The starting design is a 126-residue nanobody, and it has no reliably modelled way of sitting on its target, a DNA topoisomerase from Vagococcus (possibly just one domain of it). Every structure and outcome here is computed, and none comes from an assay.

Target: MTKINFPKGAERYFINHNRWEAVKVMKTLYQSGYRWIARDYESESLMLYNLKPKKYMDISSWGYRESDYNNSMMAESIKNTDITEIRWKNQQPTDLGQFIKDNEVEESEWKRTRI

Starting nanobody: QVQLQESGGGLVMTGGSLRLSCAVSGRTFSIKFMAWFRQAPGKEREFVSGMTWSAGKTYSADSVKDRFTISRDKTKNTVYLQMNSLKPEDTAVYYCAAQLNFASPYYEKEEVYDYWGQGTQVTVSS

Here is the predicted structure of the unmutated complex.
């Protein structure tokens, strides 16, 4: 099997992250100003935003609020399929800081049992 | 960086068909929405067709919705425009446009697209 080499930092877009790997990336993005996380309809990626996104049913995606048009909105993604509580059916985006906090204890225990 | 590359344009007779392609290359983000615009000589650029990337929902201008079909291949990061029953008034430069970082519901407006291709000419002769 040929190993695929990615540019530094590109793995978040192509390699599926388990919960703990995704949370590690989230902590880095939080420090860069990201504050919200959501999942578009049938997406295998989590989308992260610095400003609170709006859910647009007509295009099945989260996106800019009209009031933020022309503002510096930052968006990033993490390929992830096992964080199922962040899903399209949610009516609000997920607070990134709170999500990270809720997963920190489990990360420590996860690392100790990982091989 | 990110590049959009159109292909498939050319000269075709009235009633004929063409298939345009637009490939996204370079360091990628999550593709959210892809669209085709066109600009005929002396006219403003107008929306032709677009689609959501994950859901695959499509939107088309009324003037083309029975003749043009947008589709995508997720594994190739490519969007297509199948143009059937072509008319002389379809003559234009066709542009691919993308929302890669975020989505906007105003998909017919040029201002909501982050990236644009250089365009491909479609000429429909009588």
């Amino acid at each position: 099997m040929t190993k695929i080499n990615f540019p530094k930092g590109a793995e978040r877009y192509f390699i599926n992250h388990n919960r703990w790997e995704a949370v590690k990336v989230m902590k880095t993005l939080y420090q860069s100003g990201y504050r919200w996380i959501a999942r578009d309809y049938e997406s295998e990626s989590l989308m992260l935003y610095n400003l609170k996104p709006k859910k647009y049913m007509d295009i099945s995606s989260w996106g800019y609020r009209e009031s933020d048009y022309n503002n510096s909105m930052m968006a990033e993604s993490i390929k992830n399929t096992d964080i199922t509580e962040i899903r399209w059916k949610n009516q609000q985006p997920t607070d990134l800081g709170q999500f990270i906090k809720d997963n920190e204890v489990e990360e420590s225990e996860w690392k100790r049992t990982r091989i | 960086q990110v590049q959009l590359q159109e292909s498939g344009g050319g000269l075709v007779m009235t009633g004929g068909s063409l298939r345009l392609s637009c490939a996204v290359s370079g360091r990628t983000f999550s593709i959210k929405f892809m669209a085709w615009f066109r600009q005929a000589p002396g006219k403003e650029r107008e929306f032709v067709s677009g689609m959501t990337w994950s859901a695959g929902k499509t939107y088309s201008a009324d003037s083309v919705k029975d003749r043009f079909t947008i589709s995508r291949d997720k594994t190739k990061n490519t969007v297509y425009l199948q143009m059937n029953s072509l008319k002389p008034e379809d003559t234009a430069v066709y542009y691919c446009a993308a929302q890669l970082n975020f989505a906007s519901p105003y998909y017919e407006k040029e201002e909501v697209y982050d990236y644009w291709g250089q365009g491909t000419q479609v000429t429909v002769s009588s």

Residues are numbered sequentially along each chain, not by an antibody scheme. Each round alters the nanobody and is compared with the incumbent, the best design so far.

Problem: What follows from changing serine 30 to leucine, serine 54 to histidine and phenylalanine 102 to leucine?

Solution: The variant underperforms in silico. These changes touch all three binding loops (CDRs), but neither design docks convincingly, so contacts offer no explanation.

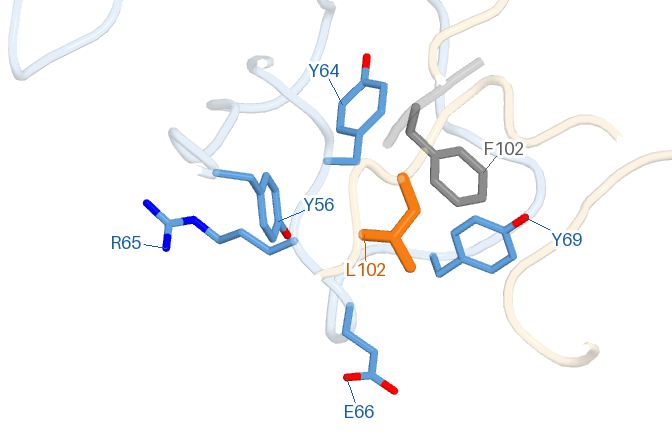
Phenylalanine 102 to leucine near target Tyr56 and Tyr64, with the old binder overlaid on the new pose (old side chain gray, new orange, target residues blue). Dashes in these pictures mark polar contacts in a single prediction; the text goes by what most predictions agree on, which may be fewer bonds.

Problem: How do two CDR3 changes fare, proline 105 to threonine and glutamate 111 to threonine?

Solution: The design ranks lower. It gives up a rigid ring and a negative charge, and its placement remains uncertain.

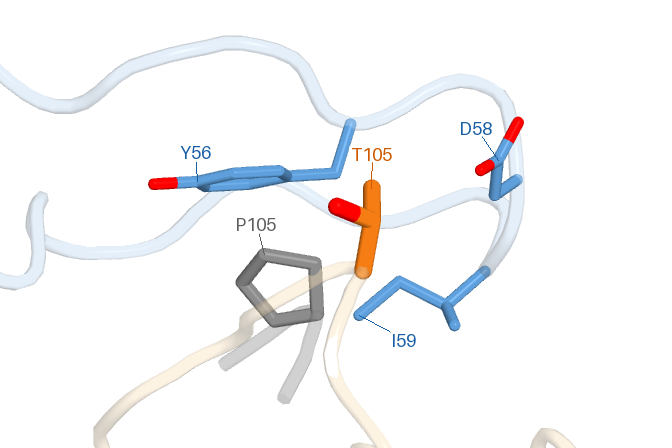
Proline 105 to threonine, with target Tyr56, Asp58 and Ile59.

Problem: What about arginine 27 to tyrosine with phenylalanine 102 to valine?

Solution: Predicted binding is essentially unchanged. CDR1 gains an aromatic ring and CDR3 loses one, but no dependable pose emerges, and the starting design stays.

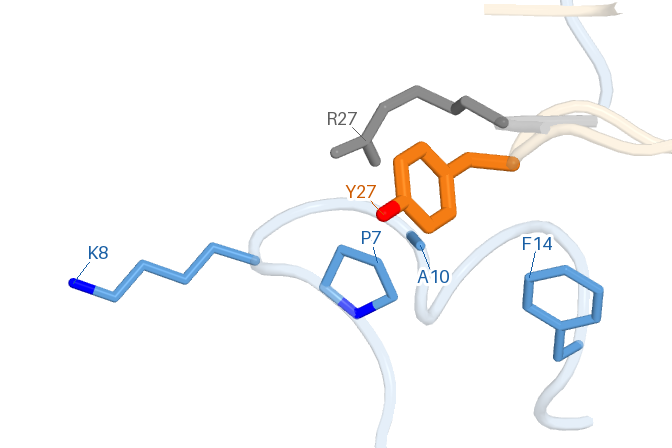
Arginine 27 to tyrosine, with target Pro7, Lys8, Ala10 and Phe14.

Problem: What is the effect of lysine 32 to leucine, phenylalanine 102 to asparagine and tyrosine 106 to leucine?

Solution: The predicted effect is negative. A positive charge in CDR1 and two rings in CDR3 disappear together, and without a settled pose the cause is unknown.

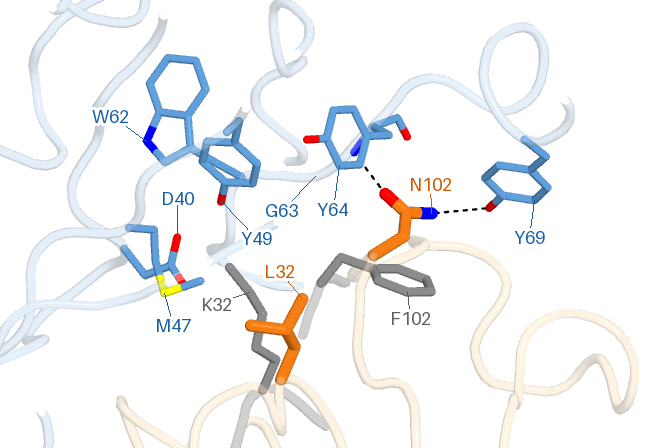
Lysine 32 to leucine and phenylalanine 102 to asparagine, with target residues including Asp40, Tyr49 and Tyr64.

Problem: Where do phenylalanine 29 to tyrosine, alanine 55 to glutamine and proline 105 to threonine leave the design?

Solution: It ranks lower. Each loop becomes more polar, yet there are still no trustworthy contacts to interpret.

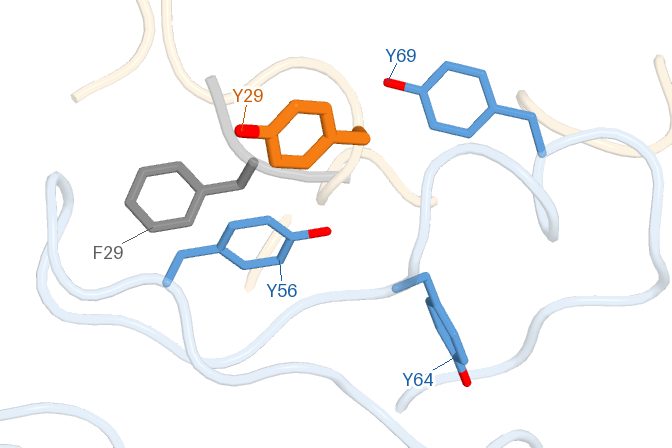
Phenylalanine 29 to tyrosine near target Tyr56, Tyr64 and Tyr69, with the old binder overlaid on the new pose.

Problem: What comes of threonine 28 to isoleucine, alanine 55 to serine and asparagine 101 to arginine?

Solution: The variant ranks about level with the incumbent. Its position on the target is just as unresolved, and none of the changes is kept.

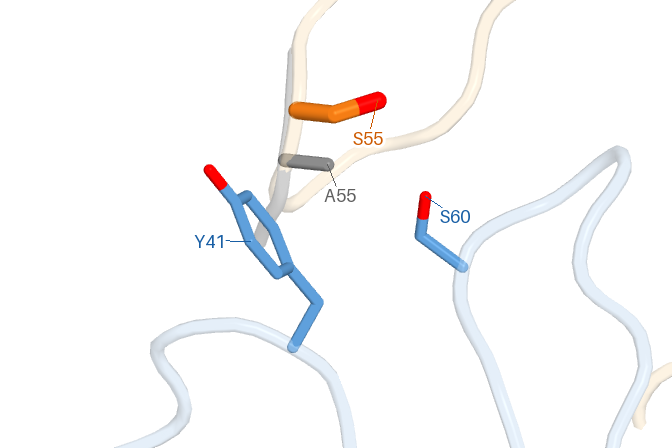
Alanine 55 to serine, with target Tyr41 and Ser60.

Problem: What happens with phenylalanine 29 to aspartate and asparagine 101 to arginine?

Solution: This design outperforms the start in silico and becomes the incumbent. A credible pose appears, in which the binder's Asp29 rests against the target's helical Tyr13 and hydrogen-bonds to its strand residues Ser45 and Ser77, bonds a phenylalanine side chain cannot make. Arg101, in CDR3, only grazes target Tyr64 and Ala75. Arginine brought no gain alongside other changes last round, which points toward the aspartate without isolating it.

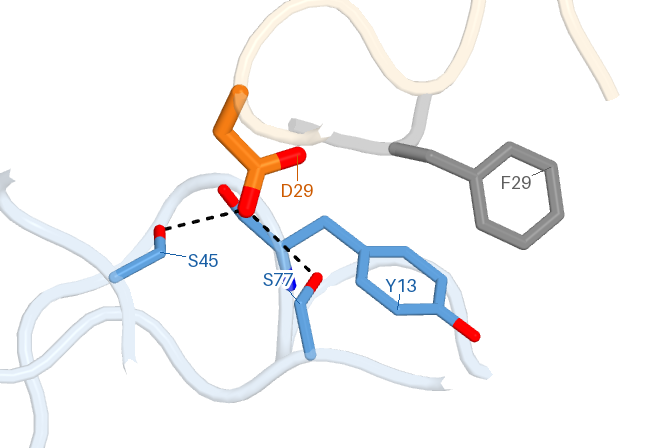
Phenylalanine 29 to aspartate near target Tyr13, Ser45 and Ser77, with the old binder overlaid on the new pose.

Problem: How does the design respond to arginine 27 to glutamine, tyrosine 59 to phenylalanine and proline 105 to arginine?

Solution: The modelled interface deteriorates. Gln27 still lies against target Tyr13 but loses arginine's salt bridge to Glu76 and hydrogen bond to Ser77. Lacking a hydroxyl, the binder's Phe59 trades a hydrogen bond to the backbone of target Asp58 for packing on target Ile59. Arg105 keeps proline's contact with target Tyr56 and also reaches Asp58. The lost bonds may outweigh gains elsewhere, such as a salt bridge from the binder's Asp29 to target Lys79.

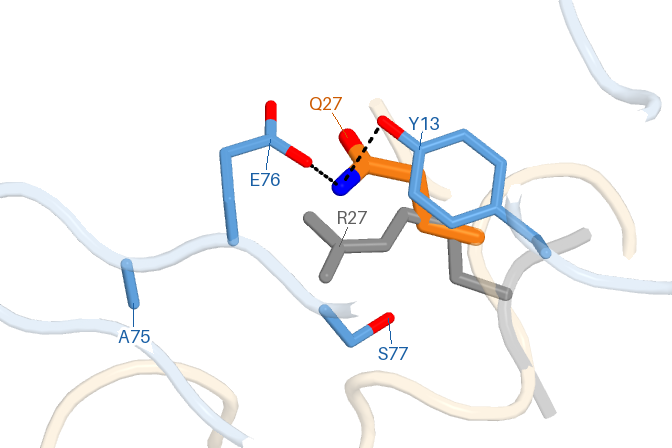
Arginine 27 to glutamine, with target Tyr13, Ala75, Glu76 and Ser77.

Problem: What results from serine 30 to threonine, threonine 52 to tryptophan and alanine 55 to methionine?

Solution: Predicted binding is reduced, and the pose becomes uncertain again. In the incumbent, Ser30 touches target Met47 and hydrogen-bonds to Ser77, while CDR2's Thr52 and Ala55 sit against target Ile59 and Tyr41, respectively. All three replacements are larger, so crowding is a plausible cause.

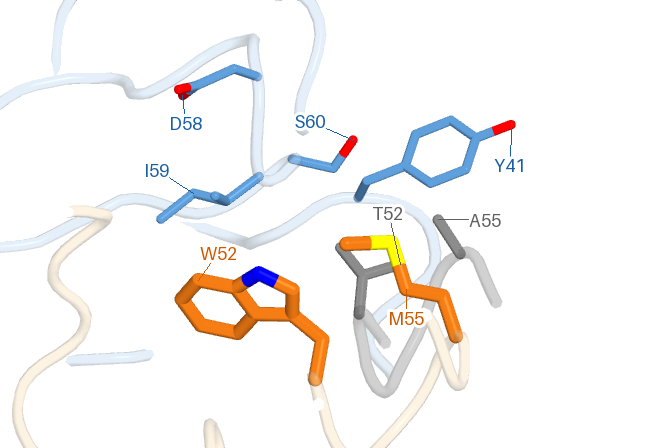
Threonine 52 to tryptophan and alanine 55 to methionine, with target Tyr41, Asp58, Ile59 and Ser60.

Problem: How do phenylalanine 33 to leucine and serine 104 to glycine play out?

Solution: The variant ranks far lower and has no dependable placement. The binder's Phe33 had leaned on target Ile59, and its Ser104 had brushed Ile59 and Tyr69. Shrinking both may leave that area poorly supported, though such modest contacts hardly explain so large a drop.

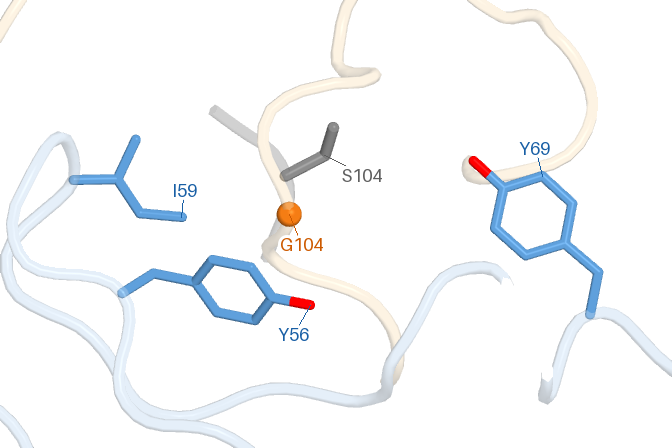
Serine 104 to glycine, with target Tyr56, Ile59 and Tyr69.

Problem: What do threonine 52 to asparagine, serine 104 to glycine and valine 112 to leucine do?

Solution: The modelled interface improves, and all three carry forward. Where threonine only packed against target Ile59, Asn52 hydrogen-bonds to its backbone. Leu112, longer than valine, reaches target Tyr69 from a CDR3 position that had no stable contact. Gly104 lightly touches target Tyr56 and Ile59. Elsewhere, the binder's Asp29 loses both serine bonds, so those are evidently dispensable here. The new backbone bond and hydrophobic contact may share the credit.

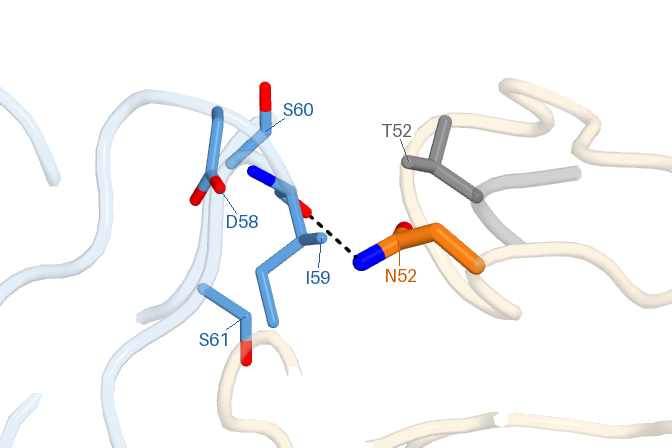
Threonine 52 to asparagine, with target Asp58, Ile59, Ser60 and Ser61.

Problem: What is the outcome of lysine 32 to isoleucine, tyrosine 59 to histidine and proline 105 to glutamate?

Solution: The predicted effect is strongly negative, and the pose is no longer reliable. Lys32 had formed a salt bridge with target Asp40 and hydrogen bonds to Tyr49, Ser61 and the Trp62 backbone, none of which an isoleucine side chain can supply. The binder's Tyr59 had engaged target Asp58 and Ile59, and its Pro105 had rested on Tyr56. Losing the lysine is the likeliest cause, although glutamate near the acidic target Asp58 could contribute.

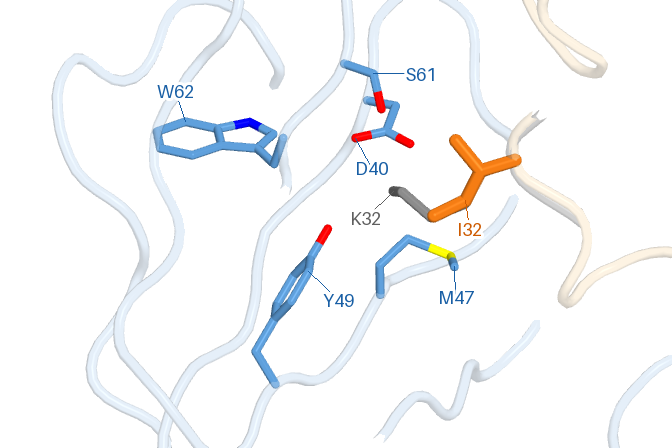
Lysine 32 to isoleucine near target Asp40, Tyr49, Ser61 and Trp62, with the variant overlaid on the earlier pose.

Problem: Where do phenylalanine 33 to leucine, asparagine 52 to serine and glutamine 99 to alanine lead?

Solution: They lead to a far higher rank and a new incumbent. Ser52 keeps the hydrogen bond to the backbone of target Ile59 and now packs against that residue too. Leu33 just brushes it, where Phe33 had by now lost steady contact, and position 99 has no lasting contact before or after. The binder's Ser54 gains backbone partners in target Glu42 and Ser43. Smaller side chains may let CDR2 settle closer, offsetting a few lost bonds and Asp29's approach to the like-charged target Glu44. Leu33 also featured in an earlier steep drop, so its effect probably depends on the accompanying changes.

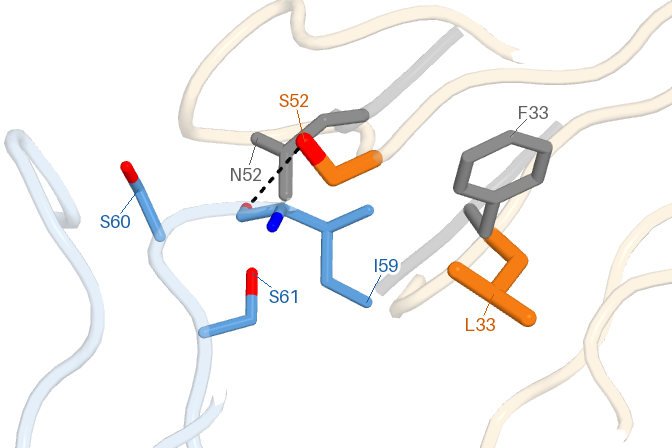
Asparagine 52 to serine and phenylalanine 33 to leucine, with target Ile59, Ser60 and Ser61.

Problem: What follows from serine 52 to isoleucine, tyrosine 59 to phenylalanine and tyrosine 107 to lysine?

Solution: The variant underperforms in silico. Ile52 still packs on target Ile59 but has no hydroxyl for the backbone bond, and the binder's Phe59 slips off that same residue. Lys107 makes no stable contact, whereas tyrosine hydrogen-bonded to target Asp58 and covered both it and Ile59. All three loosen the hold on one target loop, which probably explains the decline.

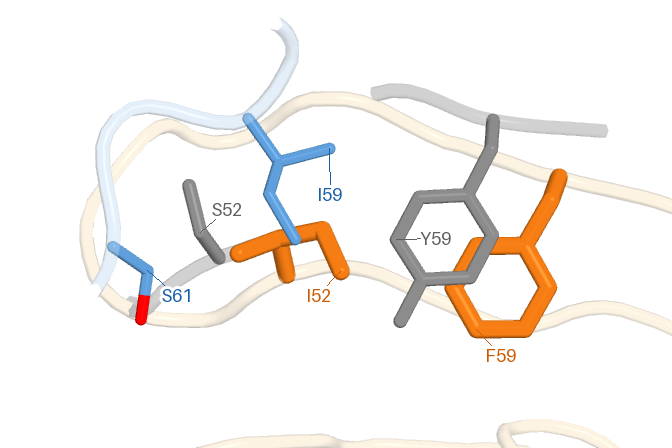
Serine 52 to isoleucine and tyrosine 59 to phenylalanine, with target Ile59 and Ser61.

Problem: How does CDR3 take phenylalanine 102 to leucine, tyrosine 106 to arginine and tyrosine 107 to proline?

Solution: Predicted binding is reduced. Leu102 keeps the backbone bond to target Tyr64 and packing on Ile59 and Gly63, but misses Tyr56, Ser61 and Trp62, which the ring reached. Arg106 forms a salt bridge with target Glu66, replacing tyrosine's hydrogen bond to it and packing on Glu66 and Tyr69. Pro107 abandons target Asp58 and scarcely meets Ile59. The new charge pair apparently cannot repay the loss of three aromatic rings.

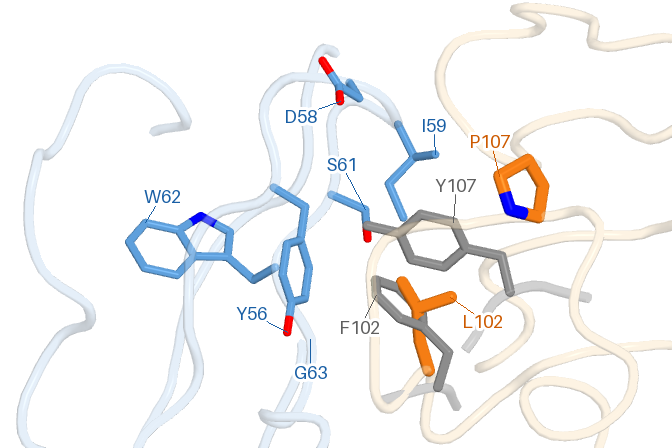
Phenylalanine 102 to leucine and tyrosine 107 to proline, with target residues including Tyr56, Asp58, Ile59 and Trp62.

The best design overall is the one from round 13, which ranks far above the start and has a confidently modelled interface. It carries forward Asp29, Leu33, Ser52, Ala99, Arg101, Gly104 and Leu112.

Final nanobody: QVQLQESGGGLVMTGGSLRLSCAVSGRTDSIKLMAWFRQAPGKEREFVSGMSWSAGKTYSADSVKDRFTISRDKTKNTVYLQMNSLKPEDTAVYYCAAALRFAGPYYEKEELYDYWGQGTQVTVSS

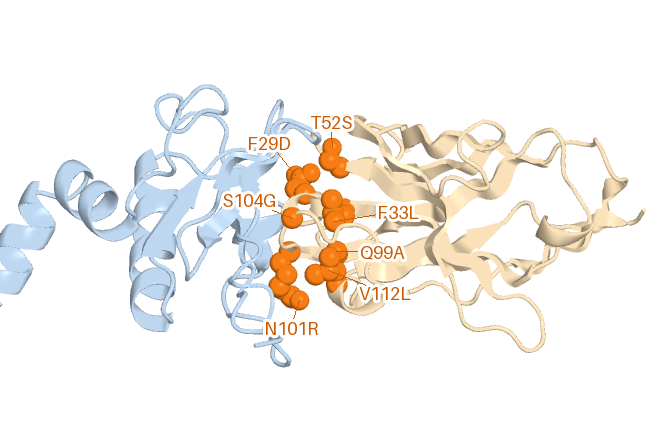
The whole final complex, with the target pale blue, the binder pale orange and side chains that differ from the start as orange spheres.

The predictions favor a binder that grips the target from Tyr56 to Tyr69, especially around Ile59, although no change was tested alone. In CDR3, that means an aromatic ring at 102 lying across the target's strands, and tyrosines at 106 and 107 that both pack and hydrogen-bond, to target Glu66 and Asp58, respectively. The binder's Gly104 bonds through its backbone to target Tyr56 and Tyr64, its Leu112 covers Tyr69, and its Arg101 meets Met73 and Ala75.

In CDR1, the models favor lysine at 32 facing target Asp40 and Tyr49, and aspartate at 29 facing Lys79. In CDR2, they favor small polar residues that can reach exposed backbone: Ser52 for target Ile59, and Ser54 for target Tyr41 through Ser43. They argue against bulky or purely hydrophobic residues at binder position 52, against removing the charge at 32 or the CDR3 rings, and against replacing the binder's Tyr59 or Pro105, since every variant that replaced either ranked lower.